# Mutating a nanobody against the toxin RelE

The target was the bacterial toxin RelE: MRIIAVKNLKEFWERHPQAKNSLKSWHDETKKANWNNTQDIKKRYIRADFLKNNRVIFDISGNRCRLVVEINYNFKIVFIKFIGTHKEYEEIDPEMINEY

The starting binder was a nanobody (VHH): QVQLVESGGGSVQAGGSLRLSCAASGRTSGIDSSAWFRQAPGKERENVAVIILDDGDTYYAESVKGRFTISRDNAKNTVYLQMNSLKPEDTAVYYCAAAAYVRSGGYFYPAKTYWGQGTQVTVSS

Computed backbone of the complex, before any changes:
């Protein structure tokens, strides 16, 4: 998959070093992956949540971090939409999350 | 807040060409990608082309590869779709889209997709 806005992951793990290894692992696995549908993701990421408009929520680092992406399966692109702690995720505008 | 305005739509005979423009205004500095979509009557909206603004990489639907070219003029905040060798099957309303993220309080909010109002393209045989 092509991953967009990877700099946002790097900025986050610089502030949250304990999430670095888990996020780098997710990045490296996803870069090599060839996801065609949500079932391909669910096989590896059993706790992932699937939203409308091809959005996926990953629980990272034992559910301490939330990673929200949008996936274009036809073009094999993963857009990073949000990365934050569980608390930061709870504080974002739900309307911003649900618009996609 | 990003406003997108499409132009350059119209009617053309099969085999002809059109160039669509999408001018962005407002907070354009947060845009990380732009795209063109189309929707024919009774069909689902289709992503036709994507451009990634960091490196200029482009992606195309199989139905338009080799005929359509997405490009950007960074100085004008304008994205183009050059449509060549047009077919009746290309008849649709064409929408430009831009994805932008919002930063607030040290967070990256979910990137919002902004849409233009659409421009009609009609290809007659």
């Amino acid at each position: 998959m092509r991953i967009i806005a990877v700099k946002n992951l790097k900025e986050f793990w610089e502030r949250h070093p304990q999430a670095k290894n888990s996020l780098k692992s997710w990045h490296d696995e996803t870069k090599k992956a060839n996801w065609n549908n949500t079932q391909d993701i669910k096989k590896r990421y059993i706790r992932a949540d699937f939203l409308k408009n091809n959005r996926v929520i990953f629980d990272i680092s034992g559910n301490r971090c939330r990673l929200v992406v949008e996936i274009n399966y036809n073009f094999k692109i993963v857009f990073i939409k949000f990365i934050g702690t569980h608390k930061e995720y709870e504080e974002i505008d739900p309307e911003m999350i649900n618009e996609y | 807040q990003v406003q997108l305005v499409e132009s350059g739509g119209g009617s053309v005979q099969a085999g002809g060409s059109l160039r669509l423009s999408c001018a962005a205004s407002g907070r354009t500095s947060g845009i990380d990608s732009s795209a063109w979509f189309r929707q024919a009557p009774g069909k689902e909206r289709e992503n036709v082309a994507v451009i990634i603004l960091d490196d200029g990489d482009t992606y195309y639907a199989e139905s338009v590869k080799g005929r359509f070219t997405i490009s950007r003029d960074n100085a004008k905040n304008t994205v183009y779709l050059q449509m060549n060798s047009l077919k009746p099957e290309d008849t649709a309303v064409y929408y430009c889209a831009a994805a932008a993220y919002v930063r607030s309080g040290g967070y990256f909010y979910p990137a919002k997709t902004y849409w233009g109002q659409g421009t009609q393209v009609t290809v007659s045989s």

Residues are numbered sequentially along each chain, not by an antibody scheme. All structures and binding outcomes described here were computed rather than measured.

In the starting model, the nanobody's CDR2 loop and neighbouring framework lay against target strand residues R2, I4 and I77 and loop residue F75. Its CDR3 loop paired backbone to backbone with target K81, covered a nonpolar patch of F82, I92, M96 and I97, and reached the target's N8, E11, E99 and Y100. Each variant was compared with its parent, the best design up to that point.

## I52E and T113S

Binder I52 in CDR2 rested against target I4, and binder T113 in CDR3 against target Y100. Together, the mutations were predicted to diminish binding, and the parent was kept. The variant had no reliable pose. A carboxylate would be a poor partner for nonpolar I4, although the methyl group lost at position 113 may also have mattered.

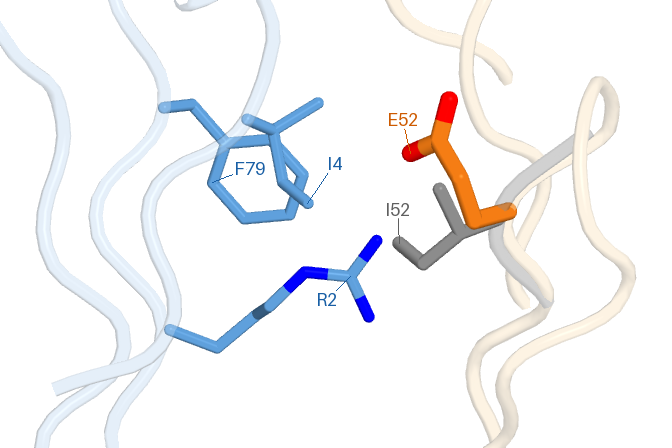
I52E is overlaid on the parent's pose, with the old side chain gray, the new one orange, and target R2, I4 and F79 blue. Each close-up shows one of several predicted models, with close polar atoms joined by dashes; the text counts only contacts that most of the models share.

## Y101R and T113I

In CDR3, Y101 had no consistent target partner, while T113 touched target Y100. This pair of mutations was strongly disfavored by the calculation and was dropped. The model could not place the variant with confidence, and the parent's contacts did not explain so large a setback.

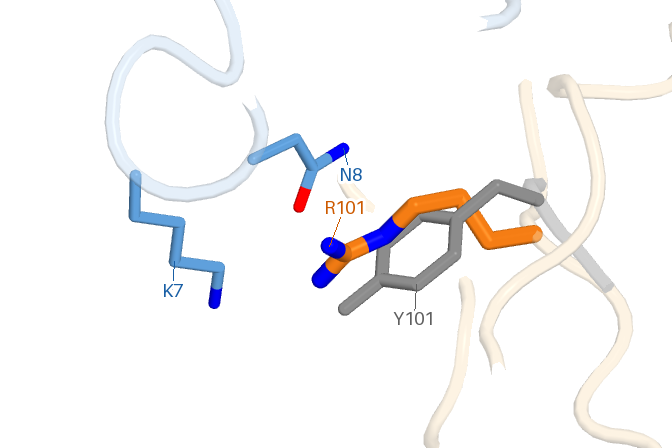
Y101R is superimposed on the parent's pose near target K7 and N8.

## F108K and T113K

Lysines replaced binder F108, which lay against target N8 and E11, and binder T113, beside target Y100. By the model, the variant was less likely to bind, so the parent stood. No dependable pose emerged. Any attraction between K108 and target E11 may have been too weak to offset the lost packing.

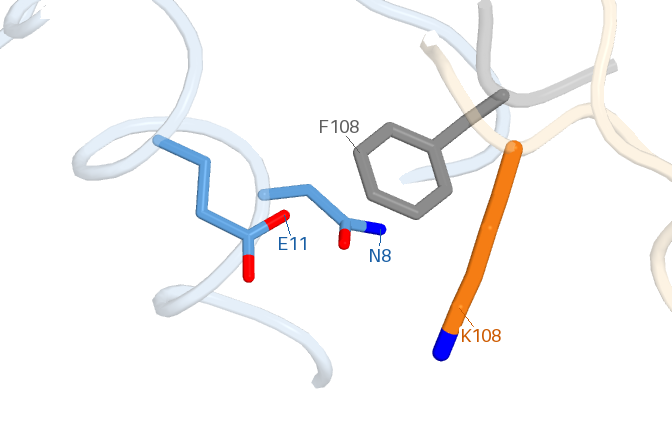
F108K is shown with target N8 and E11.

## D32F and K112W

Binder D32 in CDR1 only grazed target I4, whereas binder K112 in CDR3 packed against target E99 and formed a salt bridge with it. The calculation disfavored the two aromatic replacements, and neither was retained. With the pose uncertain, added bulk and the lost charge pair were both possible causes.

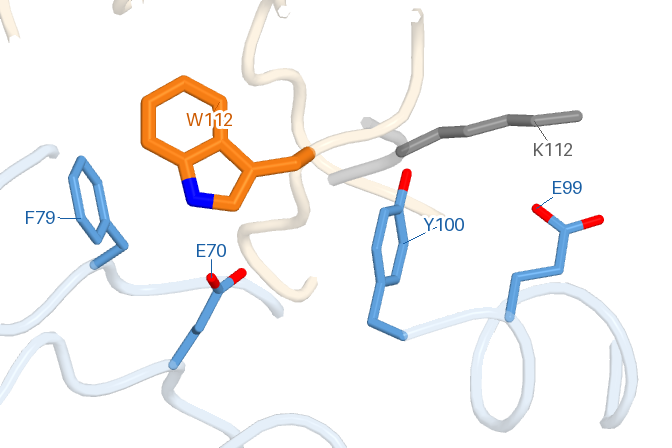
K112W is laid onto the parent's pose beside target E70, F79, E99 and Y100.

## D55W and A99W

Binder D55 in CDR2 formed a salt bridge with target R2, and binder A99 in CDR3 brushed target K81. Tryptophan at both positions was predicted to diminish binding, leaving the parent unchanged. The new contacts could not be assigned. Tryptophan cannot balance an arginine's charge, which suggests a cost at position 55.

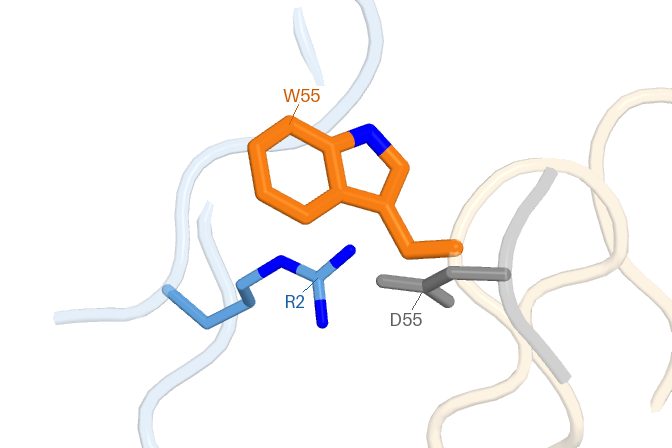
D55W is overlaid on the parent's pose next to target R2.

## F108W and K112G

These mutations enlarged the binder ring that met target N8 and E11 and removed the lysine that paired with target E99. The model rated the variant less likely to bind, and it was set aside without a convincing pose. The indole may have fitted poorly, or glycine may have loosened CDR3 while giving up side-chain contact.

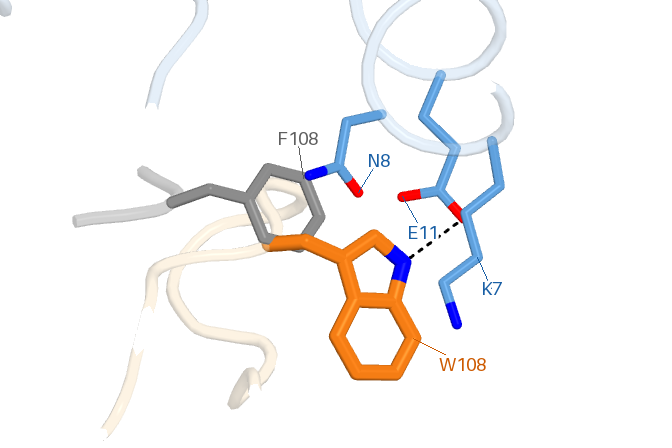
F108W appears with target K7, N8 and E11.

## F108M and Y109L

Binder F108 packed against target N8 and E11, while its neighbour Y109 scarcely reached target K81 and M96. The two mutations were predicted to boost binding, and the variant became the parent.

M108 retained target N8 and exchanged E11 for F82, while L109 lightly touched target K81 and F82. Binder P110 also gained target Y100. Flexible methionine may have reached the nonpolar patch more easily than a rigid ring, though its effect could not be separated from that of L109.

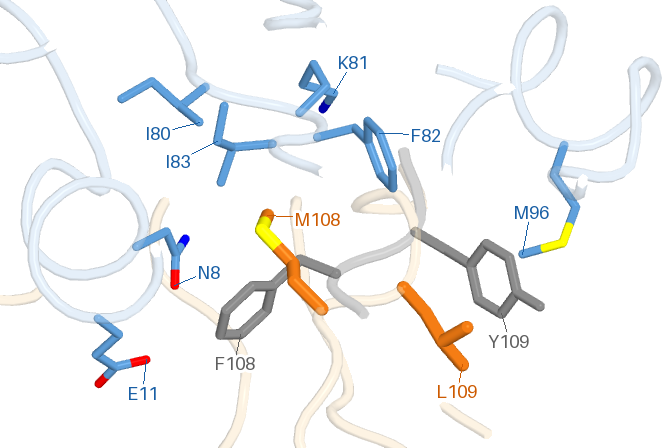
F108M and Y109L are shown among target N8, E11, I80, K81, F82, I83 and M96.

## S33G, D55L and Y101F

In the new parent, binder S33 in CDR1 grazed target F79, and D55 paired with target R2. Binder Y101 now packed against and hydrogen-bonded to target K7. The triple mutant was far less likely to bind, by the model, and was discarded. Its placement was unresolved, but removing both a carboxylate and a hydroxyl plausibly cost polar interactions in separate loops.

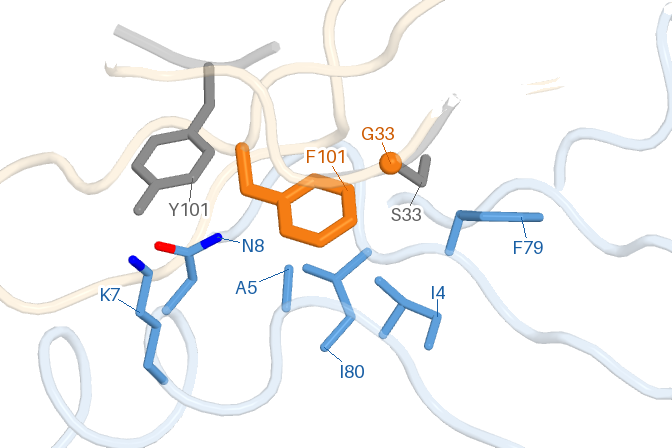
Y101F and S33G are superimposed on the parent's pose with target I4, A5, K7, N8, F79 and I80.

## D55Q and L109D

This variant neutralized the binder's D55, a partner of target R2, and put a charge where L109 skimmed target K81 and F82. The calculation disfavored it heavily, and the parent remained. No trustworthy pose was found. Glutamine can hydrogen-bond but cannot form a salt bridge, and aspartate near target F82 may have added a penalty for shedding water.

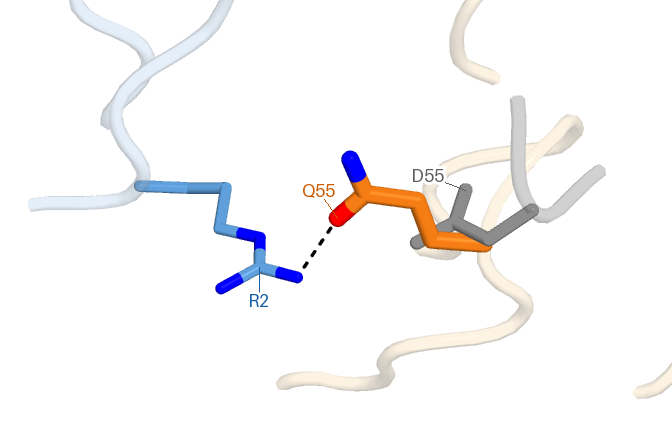
D55Q is drawn beside target R2.

## Y59F and P110S

Binder Y59 in CDR2 hydrogen-bonded to target R2 and lay across R2, F75 and I77. Binder P110 covered target F82, I92, M96 and Y100. Mutating both was predicted to diminish binding, and neither change was kept. Although the pose was indeterminate, a polar serine facing the nonpolar patch and the missing tyrosine hydroxyl were each plausible liabilities.

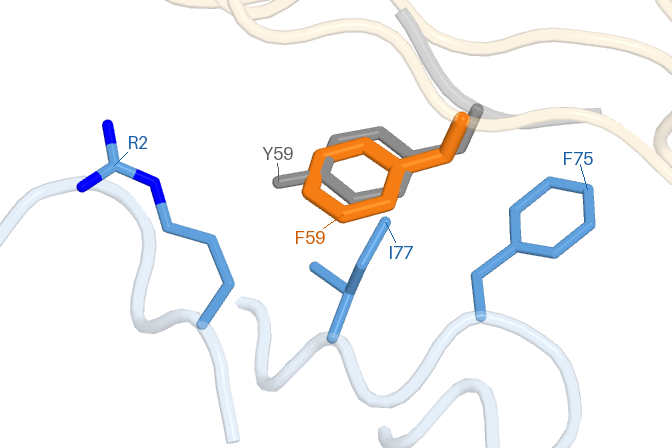
Y59F is shown with target R2, F75 and I77.

## A111S and T113W

Binder A111 packed against target K81 and shared a backbone hydrogen bond with it. In this parent, binder T113 also hydrogen-bonded to K81. The variant was favored by the calculation, and both mutations were carried forward.

S111 preserved the contacts of alanine, while W113 hydrogen-bonded to target E70 and packed against F79 and Y100. Binder D32, V50 and Y101 gained packing with target I4, I77 and N8, respectively. An indole offers both a broad nonpolar face and an NH donor, which probably suited this aromatic and acidic surface, although W113 was not tested alone.

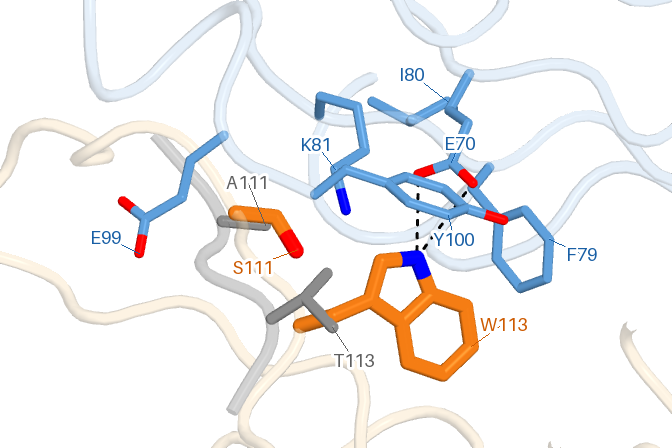
T113W and A111S appear with target E70, F79, I80, K81, E99 and Y100.

## D55E, P110G and K112L

Binder D55 and K112 formed salt bridges with target R2 and E99, respectively, and P110 sat on target F82, I92 and M96. By the model, the triple mutant was more likely to bind, and it replaced the parent.

E55 kept the bridge to target R2, G110 made a backbone hydrogen bond with target K81, and L112 lay against target M96 and Y100. Binder Y107 gained packing with target E91 and I92 and a hydrogen bond to E91. Meanwhile, binder R103 lost its salt bridge with target E11, and binder I52 and M108 lost packing with target R2 and N8, respectively. CDR3 appeared to have resettled, trading charge pairs for packing and hydrogen bonds, with no single mutation demonstrably responsible.

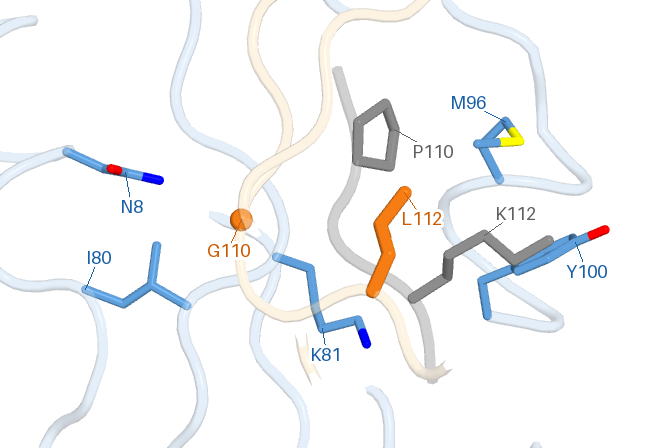
P110G and K112L are shown with target N8, I80, K81, M96 and Y100, with the old binder laid onto the new pose.

## G110I and L112R

Binder G110 met target K81 through its backbone, and L112 rested on target M96 and Y100. Replacing both was predicted to boost binding, making this variant the parent.

I110 packed against target F82, I92 and M96, and R112 kept the partners of leucine, presumably through its long aliphatic stem. Binder Y101 gained hydrogen bonds to target N8 and the I80 backbone. Binder M108 reached target E88, while Y107 withdrew from target E88 and E91. Refilling the nonpolar patch was a likely benefit, though arginine may have contributed too.

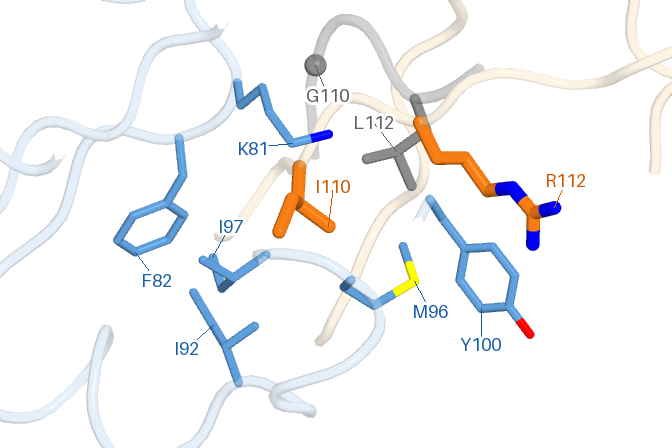
G110I and L112R appear with target K81, F82, I92, M96, I97 and Y100, with the old binder superimposed on the new pose.

## L109P and R112P

Prolines replaced binder L109, in glancing contact with target K81 and F82, and R112, which lay on target M96 and Y100. The variant was much less likely to bind, by the model, and was rejected.

P109 packed against target N8, but P112 only brushed target K81 and I97. Binder Y101 shifted to target K7 and E11, giving up packing with A5 and hydrogen bonds to N8 and I80. Proline restricts the backbone, so the pair probably distorted CDR3 as well as removing the packing at position 112.

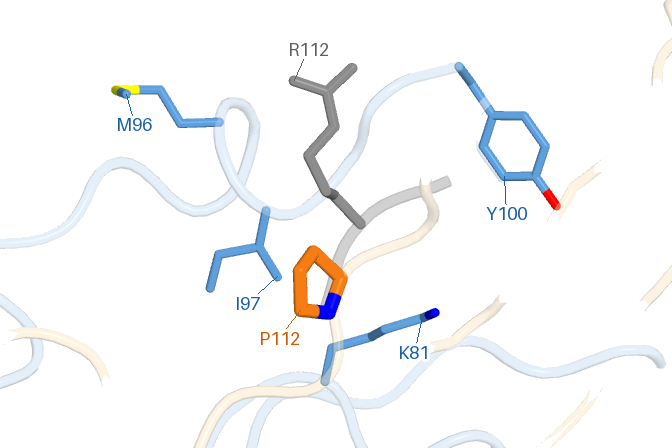
R112P is drawn with target K81, M96, I97 and Y100.

## G56D and M108I

Binder G56 in CDR2 made no lasting target contact, whereas M108 touched target F82 and E88. The calculation disfavored this pair, and the parent was retained.

D56 likewise found no steady partner. I108 kept methionine's contacts and added target I92, and binder W115 engaged target Y100. However, binder I110 lost target F82, and R112 lost target Y100. Branched isoleucine may have displaced its neighbours, or CDR2 may have needed glycine's flexibility; the contacts did not settle the question.

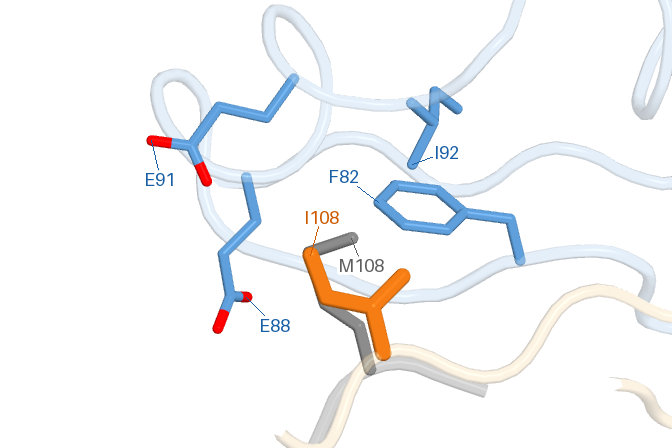
M108I is shown among target F82, E88, E91 and I92.

## D32I and S111Y

Binder D32 lightly touched target I4 and A5, while S111 packed against target K81 and held it through backbone hydrogen bonds. The mutations left predicted binding essentially unchanged and were not adopted.

I32 only grazed target I4 and F79. Y111 preserved the K81 interactions, hydrogen-bonded to target E70 and packed against F79 and I80. Binder S33 and I52 gained target F79, and I110 gained target K81. Against this, binder V50, Y59 and A61 lost packing with target I77, R2 and F75, respectively, so gains and losses may have cancelled.

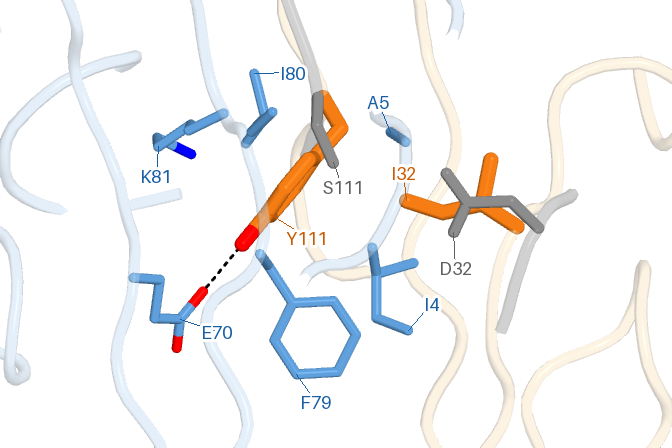
S111Y and D32I appear with target I4, A5, E70, F79, I80 and K81.

## The resulting design

The best design was the variant that introduced G110I and L112R: QVQLVESGGGSVQAGGSLRLSCAASGRTSGIDSSAWFRQAPGKERENVAVIILDEGDTYYAESVKGRFTISRDNAKNTVYLQMNSLKPEDTAVYYCAAAAYVRSGGYMLISRWYWGQGTQVTVSS

Relative to the start, it carried D55E, F108M, Y109L, P110I, A111S, K112R and T113W. By the model, it was far more likely to bind than the starting nanobody, and its interface was predicted with confidence.

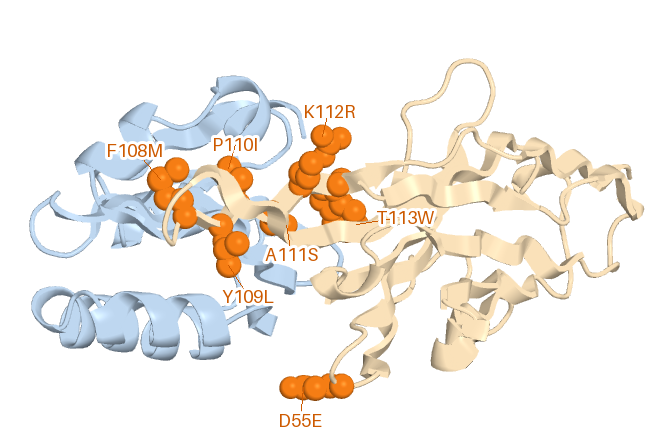
The whole final complex is shown with the target pale blue, the binder pale orange, and side chains that differ from the start as orange spheres.

## What the predictions favored against RelE

Because mutations always came in groups, preferences at single positions remain inferences. Around target R2, the predictions favored an acid at binder position 55, alongside the unmutated D57. Every variant that removed the charge at 55 fared worse. Nearby, binder N47, V50, I52, Y59 and A61 together covered target I4, F75 and I77.

In CDR3, the favored arrangement placed flexible methionine at 108 and nonpolar isoleucine at 110 against the patch around target F82, with leucine between them. Binder position 111 paired its backbone with target K81 as alanine, serine or tyrosine. Position 112 suited leucine or arginine lying on target M96 and Y100, and the salt bridge to target E99 was dispensable. Tryptophan at 113 joined target E70 and F79, while tyrosine at 101 hydrogen-bonded to target N8 and I80.

The predictions argued against replacing binder Y101, neutralizing position 55, adding charge at 52, 108 or 109, placing tryptophan or glycine at 112, and introducing prolines at 109 and 112. They also gave no advantage to added contacts as such, since a gain at one position could come with losses elsewhere in the interface.